The binder covers a face of the target built mostly from β-strands, with one edge closed off by a helix. The target is the small ribosomal subunit protein bS6 from Bacteroidota. On its strands, the covered patch mixes nonpolar and aromatic residues (V7, L9, W43, Y60, L62, W89, L90) with charged ones (E5, K46, K47, E64, R88). A loop adds L48, A49 and Y50, and the helix adds Y101, A102 and R105. A binder therefore has to offer greasy surface and well-placed charge side by side.

Everything here is computed, not measured: the structures are modelled, and the rankings come from a model's own score for the interface. Whether any of these designs binds in reality is unknown.

Target sequence: MSNYEIVFLANPVLSDQQLDETSNKYLDFLKTKKSEVVNFESWGLKKLAYPIQNKTTAFYFLIEIKTEEVSGLSELEILFKRDERVLRWLVTKMDKHAVDYAVSRIKRLKKNKEESKK

The binder is a 70-residue minibinder. Its first helix spans roughly residues 6 to 16, and a loop follows it.

Starting binder sequence: GPDVDIPPLRLIAMLQFPDFPFDSYDMLVFMLDRDLNVSGVTNDEDDVTIEKGYVVVYKDGKVDVYEIDQ

Predicted structure:
Amino acid sequence: MSNYEIVFLANPVLSDQQLDETSNKYLDFLKTKKSEVVNFESWGLKKLAYPIQNKTTAFYFLIEIKTEEVSGLSELEILFKRDERVLRWLVTKMDKHAVDYAVSRIKRLKKNKEESKK
Amino acid sequence: GPDVDIPPLRLIAMLQFPDFPFDSYDMLVFMLDRDLNVSGVTNDEDDVTIEKGYVVVYKDGKVDVYEIDQ
Repeated sequence: MSNYEIVFLANPVLSDQQLDETSNKYLDFLKTKKSEVVNFESWGLKKLAYPIQNKTTAFYFLIEIKTEEVSGLSELEILFKRDERVLRWLVTKMDKHAVDYAVSRIKRLKKNKEESKK
Repeated sequence: GPDVDIPPLRLIAMLQFPDFPFDSYDMLVFMLDRDLNVSGVTNDEDDVTIEKGYVVVYKDGKVDVYEIDQ
């Protein structure tokens, strides 16, 4: 069982509905591949340091998974490559330090959200 | 350091700067604007050029965050 971080950039011209369709496609795909989605974050529209496909902004999505099956990730990369809504993507295996940071980040985000509602 | 929630900068920067040799250096320095967008990466603190935002230094498994307000 290994942990992976997946970040992908979606075209800034996509509607909220199209963004939901895009992210749900990949979340559903990962679930069918015996992957546990540990965390999903939509970071919204972000400024890029340099243009990617002539775009200066993009929608960022983070998916963190645990999986036993590496072949599912190879299929995911093929799906990203063929998806015109996706500008760029990166799949990275997490070492122990990356996992510890991610766990701490999730706890901080949940704590901050709960404090905001008070 | 500043009380700000820094996103996973290495992953973000690897995606934006695919030609930067992230594994070649003991220290990485990230430049961020006030909205936490990554604007640059370097291995040399003297390369920092931002006037407002954050500088994040990764060295020896340690993360240090500096707020810049010129």

The model does not settle on a trustworthy placement for this starting design, so its contacts can't be listed. Each variant below is compared with the running best at that point.

### Variant 1: I6V, L15Q, F17A

Three mutations come together. I6V trims a nonpolar side chain near the start of helix 1, L15Q swaps a nonpolar residue for a polar one near the helix's end, and F17A removes an aromatic ring from the loop just after it. What the old residues touch is unknown, because the starting pose is unreliable.

Predicted affinity is lower, and the starting design stays the running best. The variant has no dependable pose either. All three mutations reduce nonpolar surface, which may be part of the problem, but nothing here separates their effects.

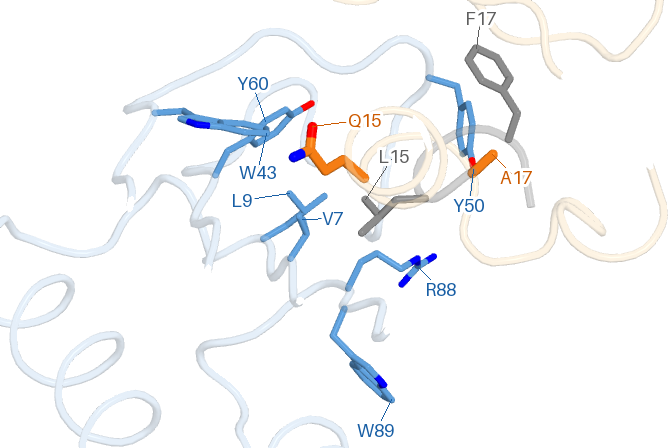
Close-up of L15Q and F17A, with the old side chains in gray, the new ones in orange and target residues V7, L9, W43, Y50, Y60, R88 and W89 in blue. These views use one predicted model apiece and draw its polar contacts as dashes; the text follows the consensus of the predictions, so the two can differ.

### Variant 2: L11V, L15E, Q16H

All three positions are on helix 1. L11V shortens a nonpolar side chain, L15E puts a negative charge where a leucine was, and Q16H exchanges one polar side chain for another. The original contacts are again undefined.

This variant ranks lower than the running best, which is still the starting design. The new side chains have no reliable contacts to report. A charge in place of a greasy leucine is a plausible liability, though the other two mutations could matter just as much.

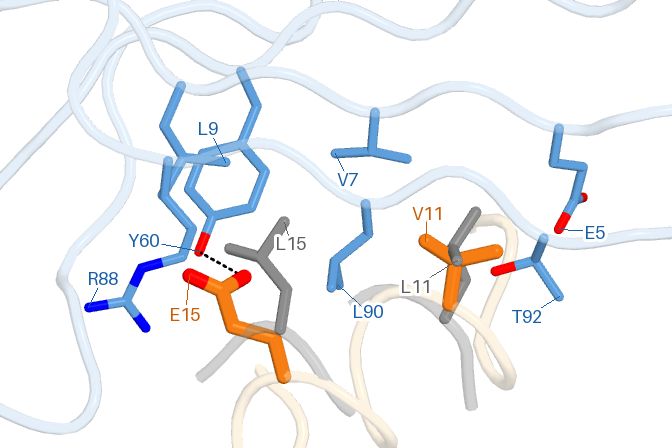
Close-up of L11V and L15E with target residues E5, V7, L9, Y60, R88, L90 and T92.

### Variant 3: N37S

N37 sits in a loop well away from helix 1 in the sequence. The mutation keeps the position polar but makes the side chain smaller. No trustworthy contact is known for the asparagine at this stage.

Computed binding goes down, so N37 is kept. The serine version is not placed with confidence, and the contacts offer no explanation for the drop.

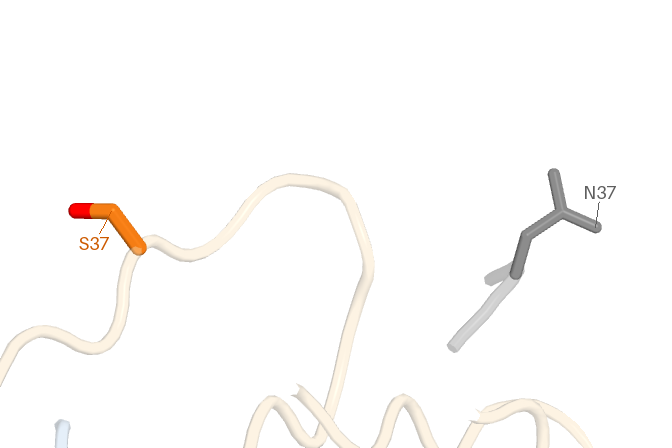
Close-up of N37S, with the old binder laid onto the new pose; no target residue is close enough to be drawn.

### Variant 4: N37W

The same loop position now gets the opposite treatment: a large aromatic side chain in place of the asparagine, whose own contacts are still unknown.

The mutation is predicted to be damaging, and the running best is unchanged. Tryptophan gets no well-defined partner on the target. Since a smaller and a larger replacement both rank lower here, size alone doesn't account for the preference for asparagine.

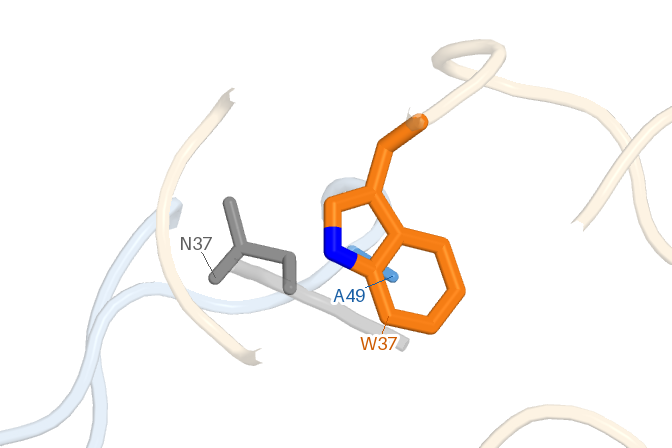
Close-up of N37W with target residue A49, the old binder laid onto the new pose.

### Variant 5: L15F

This is a single mutation near the end of helix 1. Phenylalanine stays nonpolar but is bulkier than leucine and adds a ring. The leucine's contacts can't yet be stated.

Predicted affinity decreases, and L15 stays. The model is unsure where this variant sits, too. The extra bulk may fit poorly, but without a reliable pose that is only a guess.

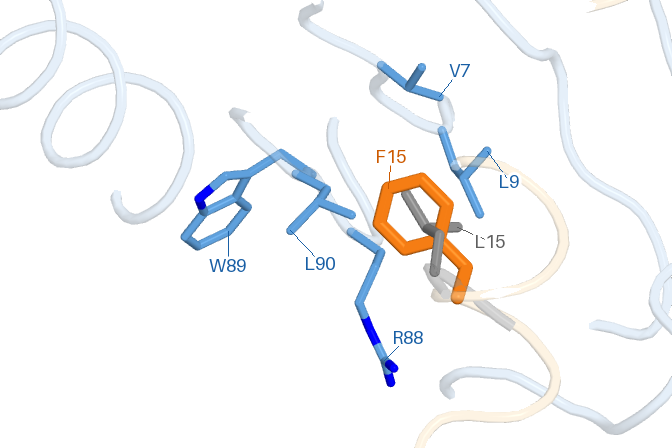
Close-up of L15F with target residues V7, L9, R88, W89 and L90.

### Variant 6: P7L

P7 lies at the beginning of helix 1. Leucine replaces proline's compact ring with a longer, more flexible nonpolar side chain. As before, the proline has no dependable contacts on record.

Computed binding goes up by a large margin, and P7L is carried forward. The model now places the binder with confidence: L7 rests against Y101, A102 and R105 on the target's helix. The likely reason is that leucine offers more nonpolar surface to this spot than proline can.

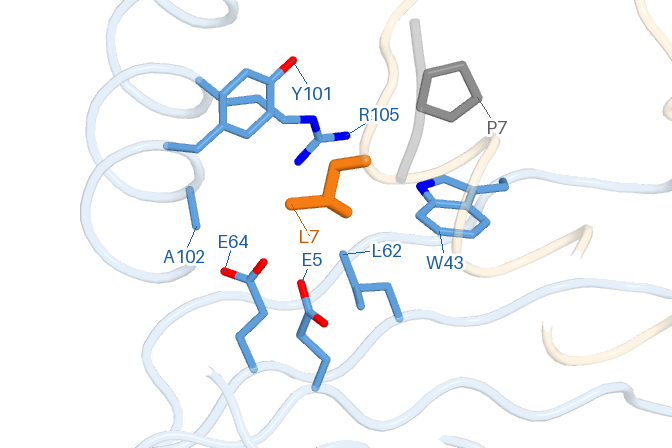
Close-up of P7L with target residues E5, W43, L62, E64, Y101, A102 and R105.

### Variant 7: L11N

With a usable pose, the old contacts can be read. L11, one helical turn after L7, lies against the target's E5, V7 and W43. The mutation puts a polar asparagine there.

This one ranks far lower, and the running best keeps L11. The confident placement disappears, leaving no asparagine contacts to describe. Asparagine is shorter and polar, so it probably can't replace leucine's nonpolar contact with V7 and W43.

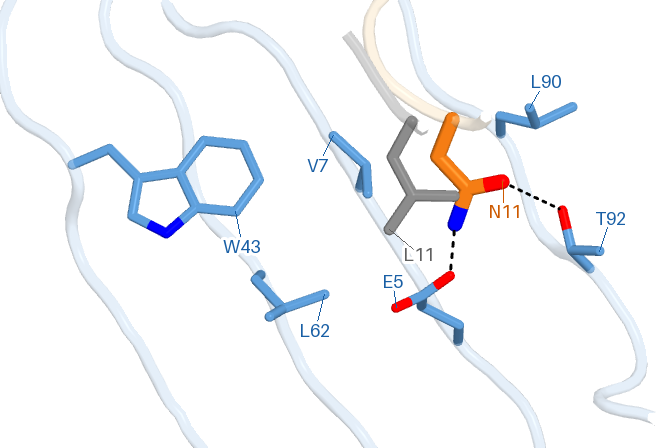
Close-up of L11N with target residues E5, V7, W43, L62, L90 and T92.

### Variant 8: P8I

P8 follows L7 on helix 1 and touches the target's W43. Isoleucine keeps the position nonpolar while offering a larger side chain.

Predicted affinity is higher, so P8I joins P7L in the running best. I8 still sits against W43, just as the proline did. Elsewhere, the binder's D5 loses a hydrogen bond to Y101, and L7 no longer touches A102. The contact list therefore doesn't explain the gain, although broader nonpolar cover over the tryptophan is a reasonable inference.

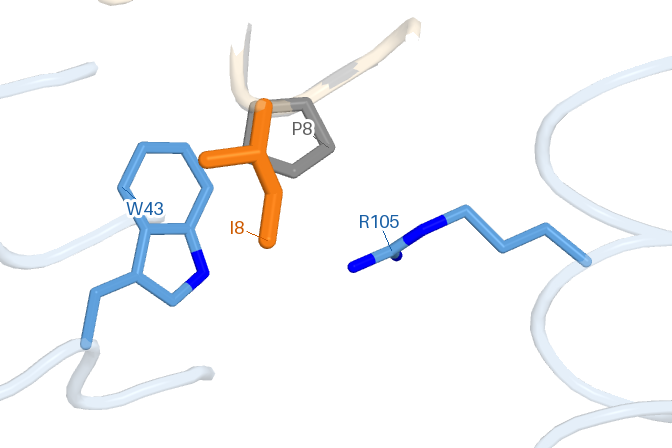
Close-up of P8I with target residues W43 and R105.

### Variant 9: I6M, L7Q, L15P

Three helix 1 positions change at once. I6 touches Y101. L7 contacts W43, Y101 and R105. L15 nestles among V7, L9, R88, W89 and L90, and its backbone hydrogen-bonds to R88. The replacements are methionine, polar glutamine and proline.

The combination is predicted to be severely damaging, and the running best stands. No confident pose survives. Proline commonly disrupts helices, and glutamine is a poor match for a nonpolar contact, but the blame can't be divided between them.

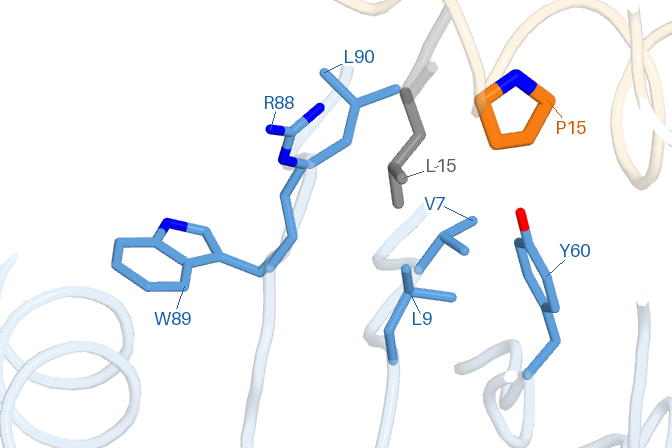
Close-up of L15P with target residues V7, L9, Y60, R88, W89 and L90, the variant laid onto the earlier design's pose.

### Variant 10: L7Y

Here position 7 changes alone. L7 touches W43, Y101 and R105, and tyrosine brings an aromatic ring plus a polar hydroxyl.

Predicted affinity is lower, so leucine remains. Y7 does form hydrogen bonds with the target's E5 and E64, and it still touches Y101 and R105. It loses W43, however, and neighboring I6 loses Y101. The new polar contacts may not make up for the nonpolar ones given up.

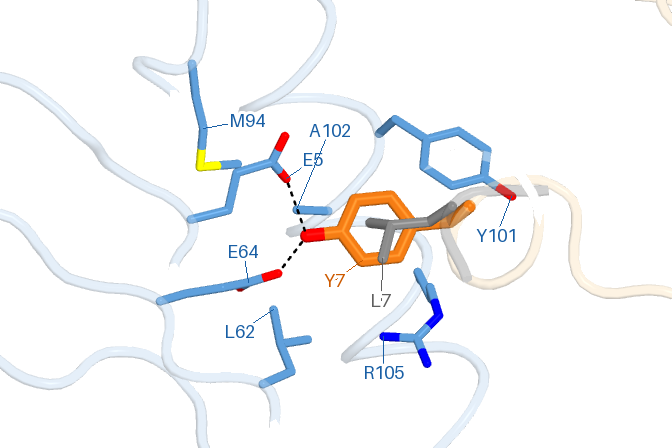
Close-up of L7Y with target residues E5, L62, E64, M94, Y101, A102 and R105.

### Variant 11: L11R

L11 still contacts E5, V7 and W43. Arginine brings length and a positive charge to a position facing an acidic target residue.

Computed binding falls sharply, and L11 is retained. R11 does form a salt bridge with E5 and also reaches T92, but it no longer touches V7 or W43. Elsewhere, D5 gains a hydrogen bond to Y101 and F17 gains contact with Y50. Losing the nonpolar contacts probably costs more than the salt bridge returns.

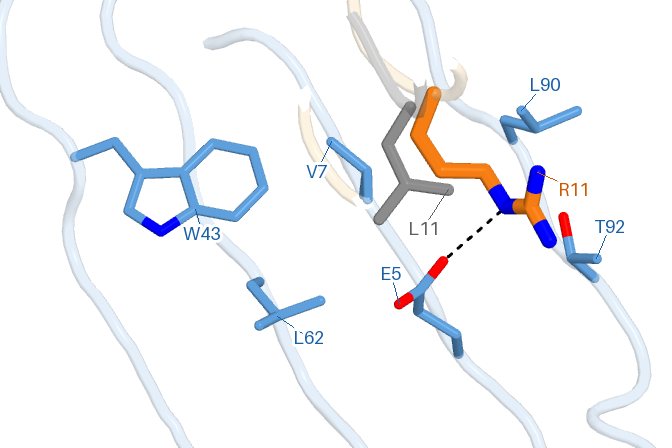
Close-up of L11R with target residues E5, V7, W43, L62, L90 and T92.

### Variant 12: V38F

V38 is in the same loop as N37 and makes only slight contact with the target's A49. Phenylalanine is considerably larger.

The variant ranks far lower, and valine stays. The model no longer finds a confident placement. So large a drop is surprising for a residue that does so little at the interface, and the contacts don't explain it. Crowding by the bigger side chain is possible.

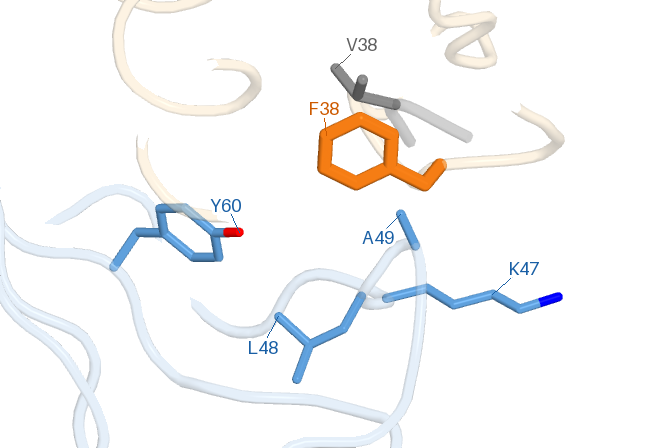
Close-up of V38F with target residues K47, L48, A49 and Y60.

### Variant 13: D5Q

D5 sits in the loop just before helix 1, where it contacts the target's R105 and forms a salt bridge with it. Glutamine is polar but uncharged.

Predicted affinity decreases greatly, and D5 is kept. The confident pose is lost along with the salt bridge. The simplest inference is that this spot needs a negative charge opposite R105, which glutamine can't supply.

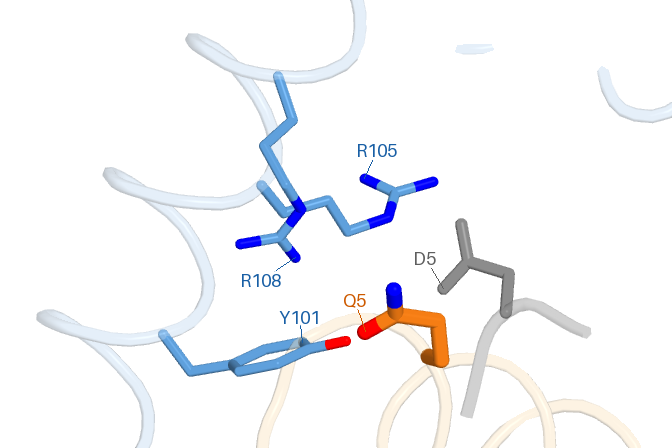
Close-up of D5Q with target residues Y101, R105 and R108, the variant laid onto the earlier design's pose.

### Variant 14: L7Y, L11R, M14R

Two mutations already seen alone, L7Y and L11R, are now combined with a new one, M14R. In the running best, L7 touches W43, Y101 and R105; L11 touches E5, V7 and W43; and M14, further along helix 1, contacts L90.

This time the mutations are predicted to be advantageous, and all three are carried forward. Y7 contacts W43, L62, Y101, A102 and R105 and hydrogen-bonds to E64. R11 keeps E5, V7 and W43 while forming a salt bridge with E5. R14 only grazes L90, and I6 loses Y101.

L7Y and L11R each rank lower alone, so the benefit belongs to the combination. One possible reason is that here both side chains add polar interactions without giving up W43. M14R's own share is unknown.

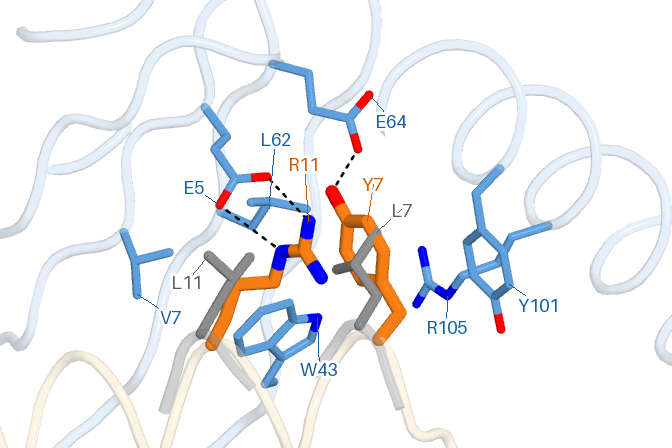
Close-up of L7Y and L11R with target residues E5, V7, W43, L62, E64, Y101 and R105.

### Variant 15: I8E, R14M, D46N

I8 lies against W43, R14 brushes L90, and D46, in a distant loop, has no lasting contact with the target. The mutations put a negative charge at position 8, restore methionine at 14 and neutralize 46.

Computed binding goes down, and none of the three is kept. E8 still touches W43 and gains a salt bridge with K46, while M14 regains fuller contact with L90. Y7 adds a hydrogen bond to E5, and F17 meets Y50, but R11 loses its close packing against E5. These mostly favorable-looking changes don't explain the lower rank, and the three mutations can't be untangled.

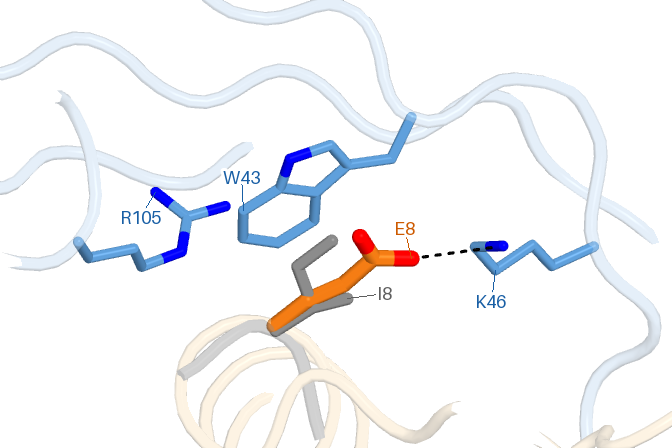
Close-up of I8E with target residues W43, K46 and R105.

### Variant 16: Y7F

Y7 touches W43, L62, Y101, A102 and R105 and hydrogen-bonds to E64. Phenylalanine keeps the ring but drops the hydroxyl.

The mutation is predicted to be tolerated: the rank is about the same, and the running best keeps Y7. F7 retains all five packing contacts and loses only the hydrogen bond. F17 gains contact with Y50, while L15 loses V7. The ring's nonpolar contacts appear to matter more here than the bond to E64.

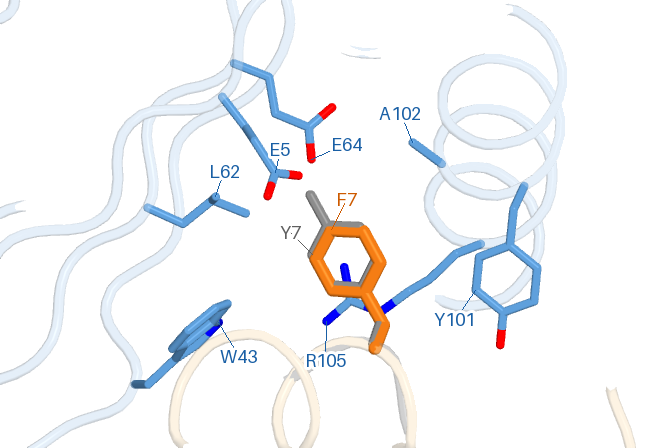
Close-up of Y7F with target residues E5, W43, L62, E64, Y101, A102 and R105.

### Variant 17: I8R

I8 still covers W43. Arginine replaces this nonpolar side chain with a long, positively charged one.

The variant ranks lower, and isoleucine stays. R8 keeps its contact with W43 but brings its positive charge close to two others on the target, K46 and R105. Repulsion between like charges is the likely cost.

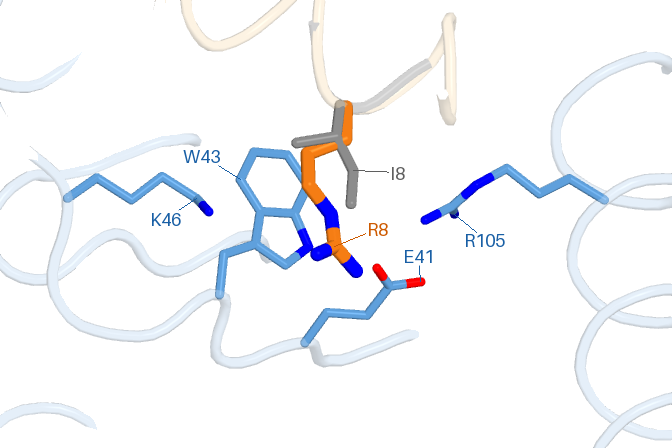
Close-up of I8R with target residues E41, W43, K46 and R105.

### Variant 18: Y7D

Y7 has the same wide set of contacts as before, including the hydrogen bond to E64. Aspartate is small and negatively charged, with no ring.

Predicted affinity is lower, and Y7 is kept. D7 forms a salt bridge with R105 and still touches Y101, but W43, L62 and A102 are lost. R11 shifts its interactions, gaining L62 and a salt bridge with E64 while coming near the like-charged R105. Q16 loses its hydrogen bond to Y60. The small acid probably can't replace the nonpolar contact that the ring provides.

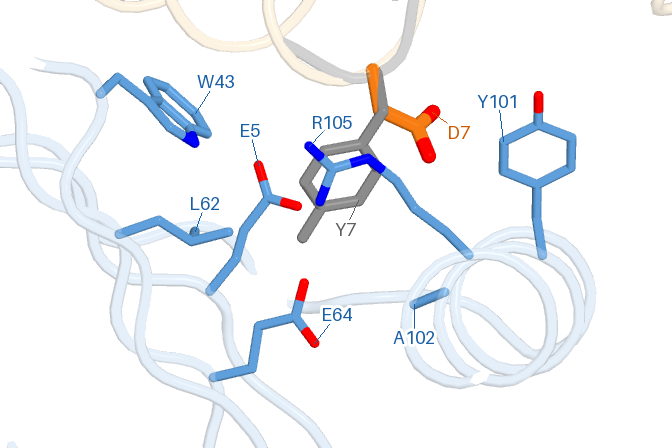
Close-up of Y7D with target residues E5, W43, L62, E64, Y101, A102 and R105.

### The overall best and what this target wants

The overall best is the design from variant 14, which differs from the start by P7Y, P8I, L11R and M14R. It ranks far higher than the starting design, and its modelled interface is confident.

Final binder sequence: GPDVDIYILRRIARLQFPDFPFDSYDMLVFMLDRDLNVSGVTNDEDDVTIEKGYVVVYKDGKVDVYEIDQ

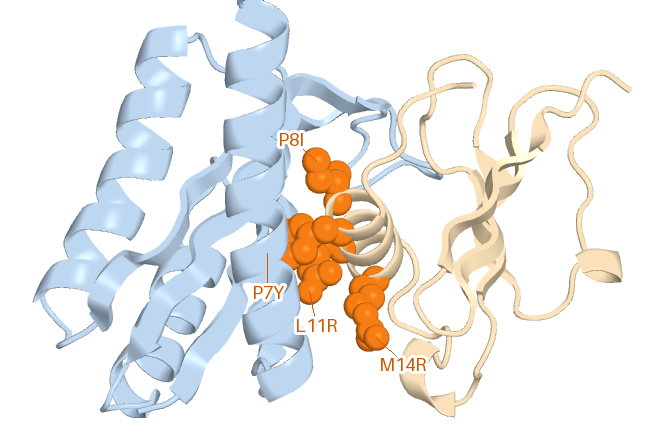
The whole final complex, with the target in pale blue, the binder in pale orange and the side chains that differ from the start as orange spheres.

The predictions favor a binder whose first helix carries most of the interface. Position 7 wants a broad nonpolar contact with W43, L62 and the Y101 helix. Tyrosine and phenylalanine do about equally well in the final setting, while aspartate ranks lower. Position 8 favors isoleucine over W43; proline and arginine rank lower, as does glutamate, though only in a combination. Position 15 favors leucine, which sits among V7, L9, R88 and W89. Every replacement tried there ranks lower, but only phenylalanine was tested alone. I12, never mutated, adds contact with W43, K46 and Y60.

Charge helps where it meets its opposite. D5 pairs with R105, and losing that charge is predicted to be very costly. R11 pairs with E5, but arginine pays off only in the combined variant, where it also touches V7 and W43.

At the edge of the site, Q16 hydrogen-bonds to Y60 and to the backbone of A49, and its own backbone bonds to Y50. N37 hydrogen-bonds to the backbone of K47. Serine and tryptophan both rank lower at 37, though they were tried before the pose was reliable.

The things to avoid are positive charge near K46 and R105, polar contacts bought by giving up W43, and a bulky residue at position 38. Mutations should also be retested together, since L7Y and L11R look poor alone yet belong to the best design.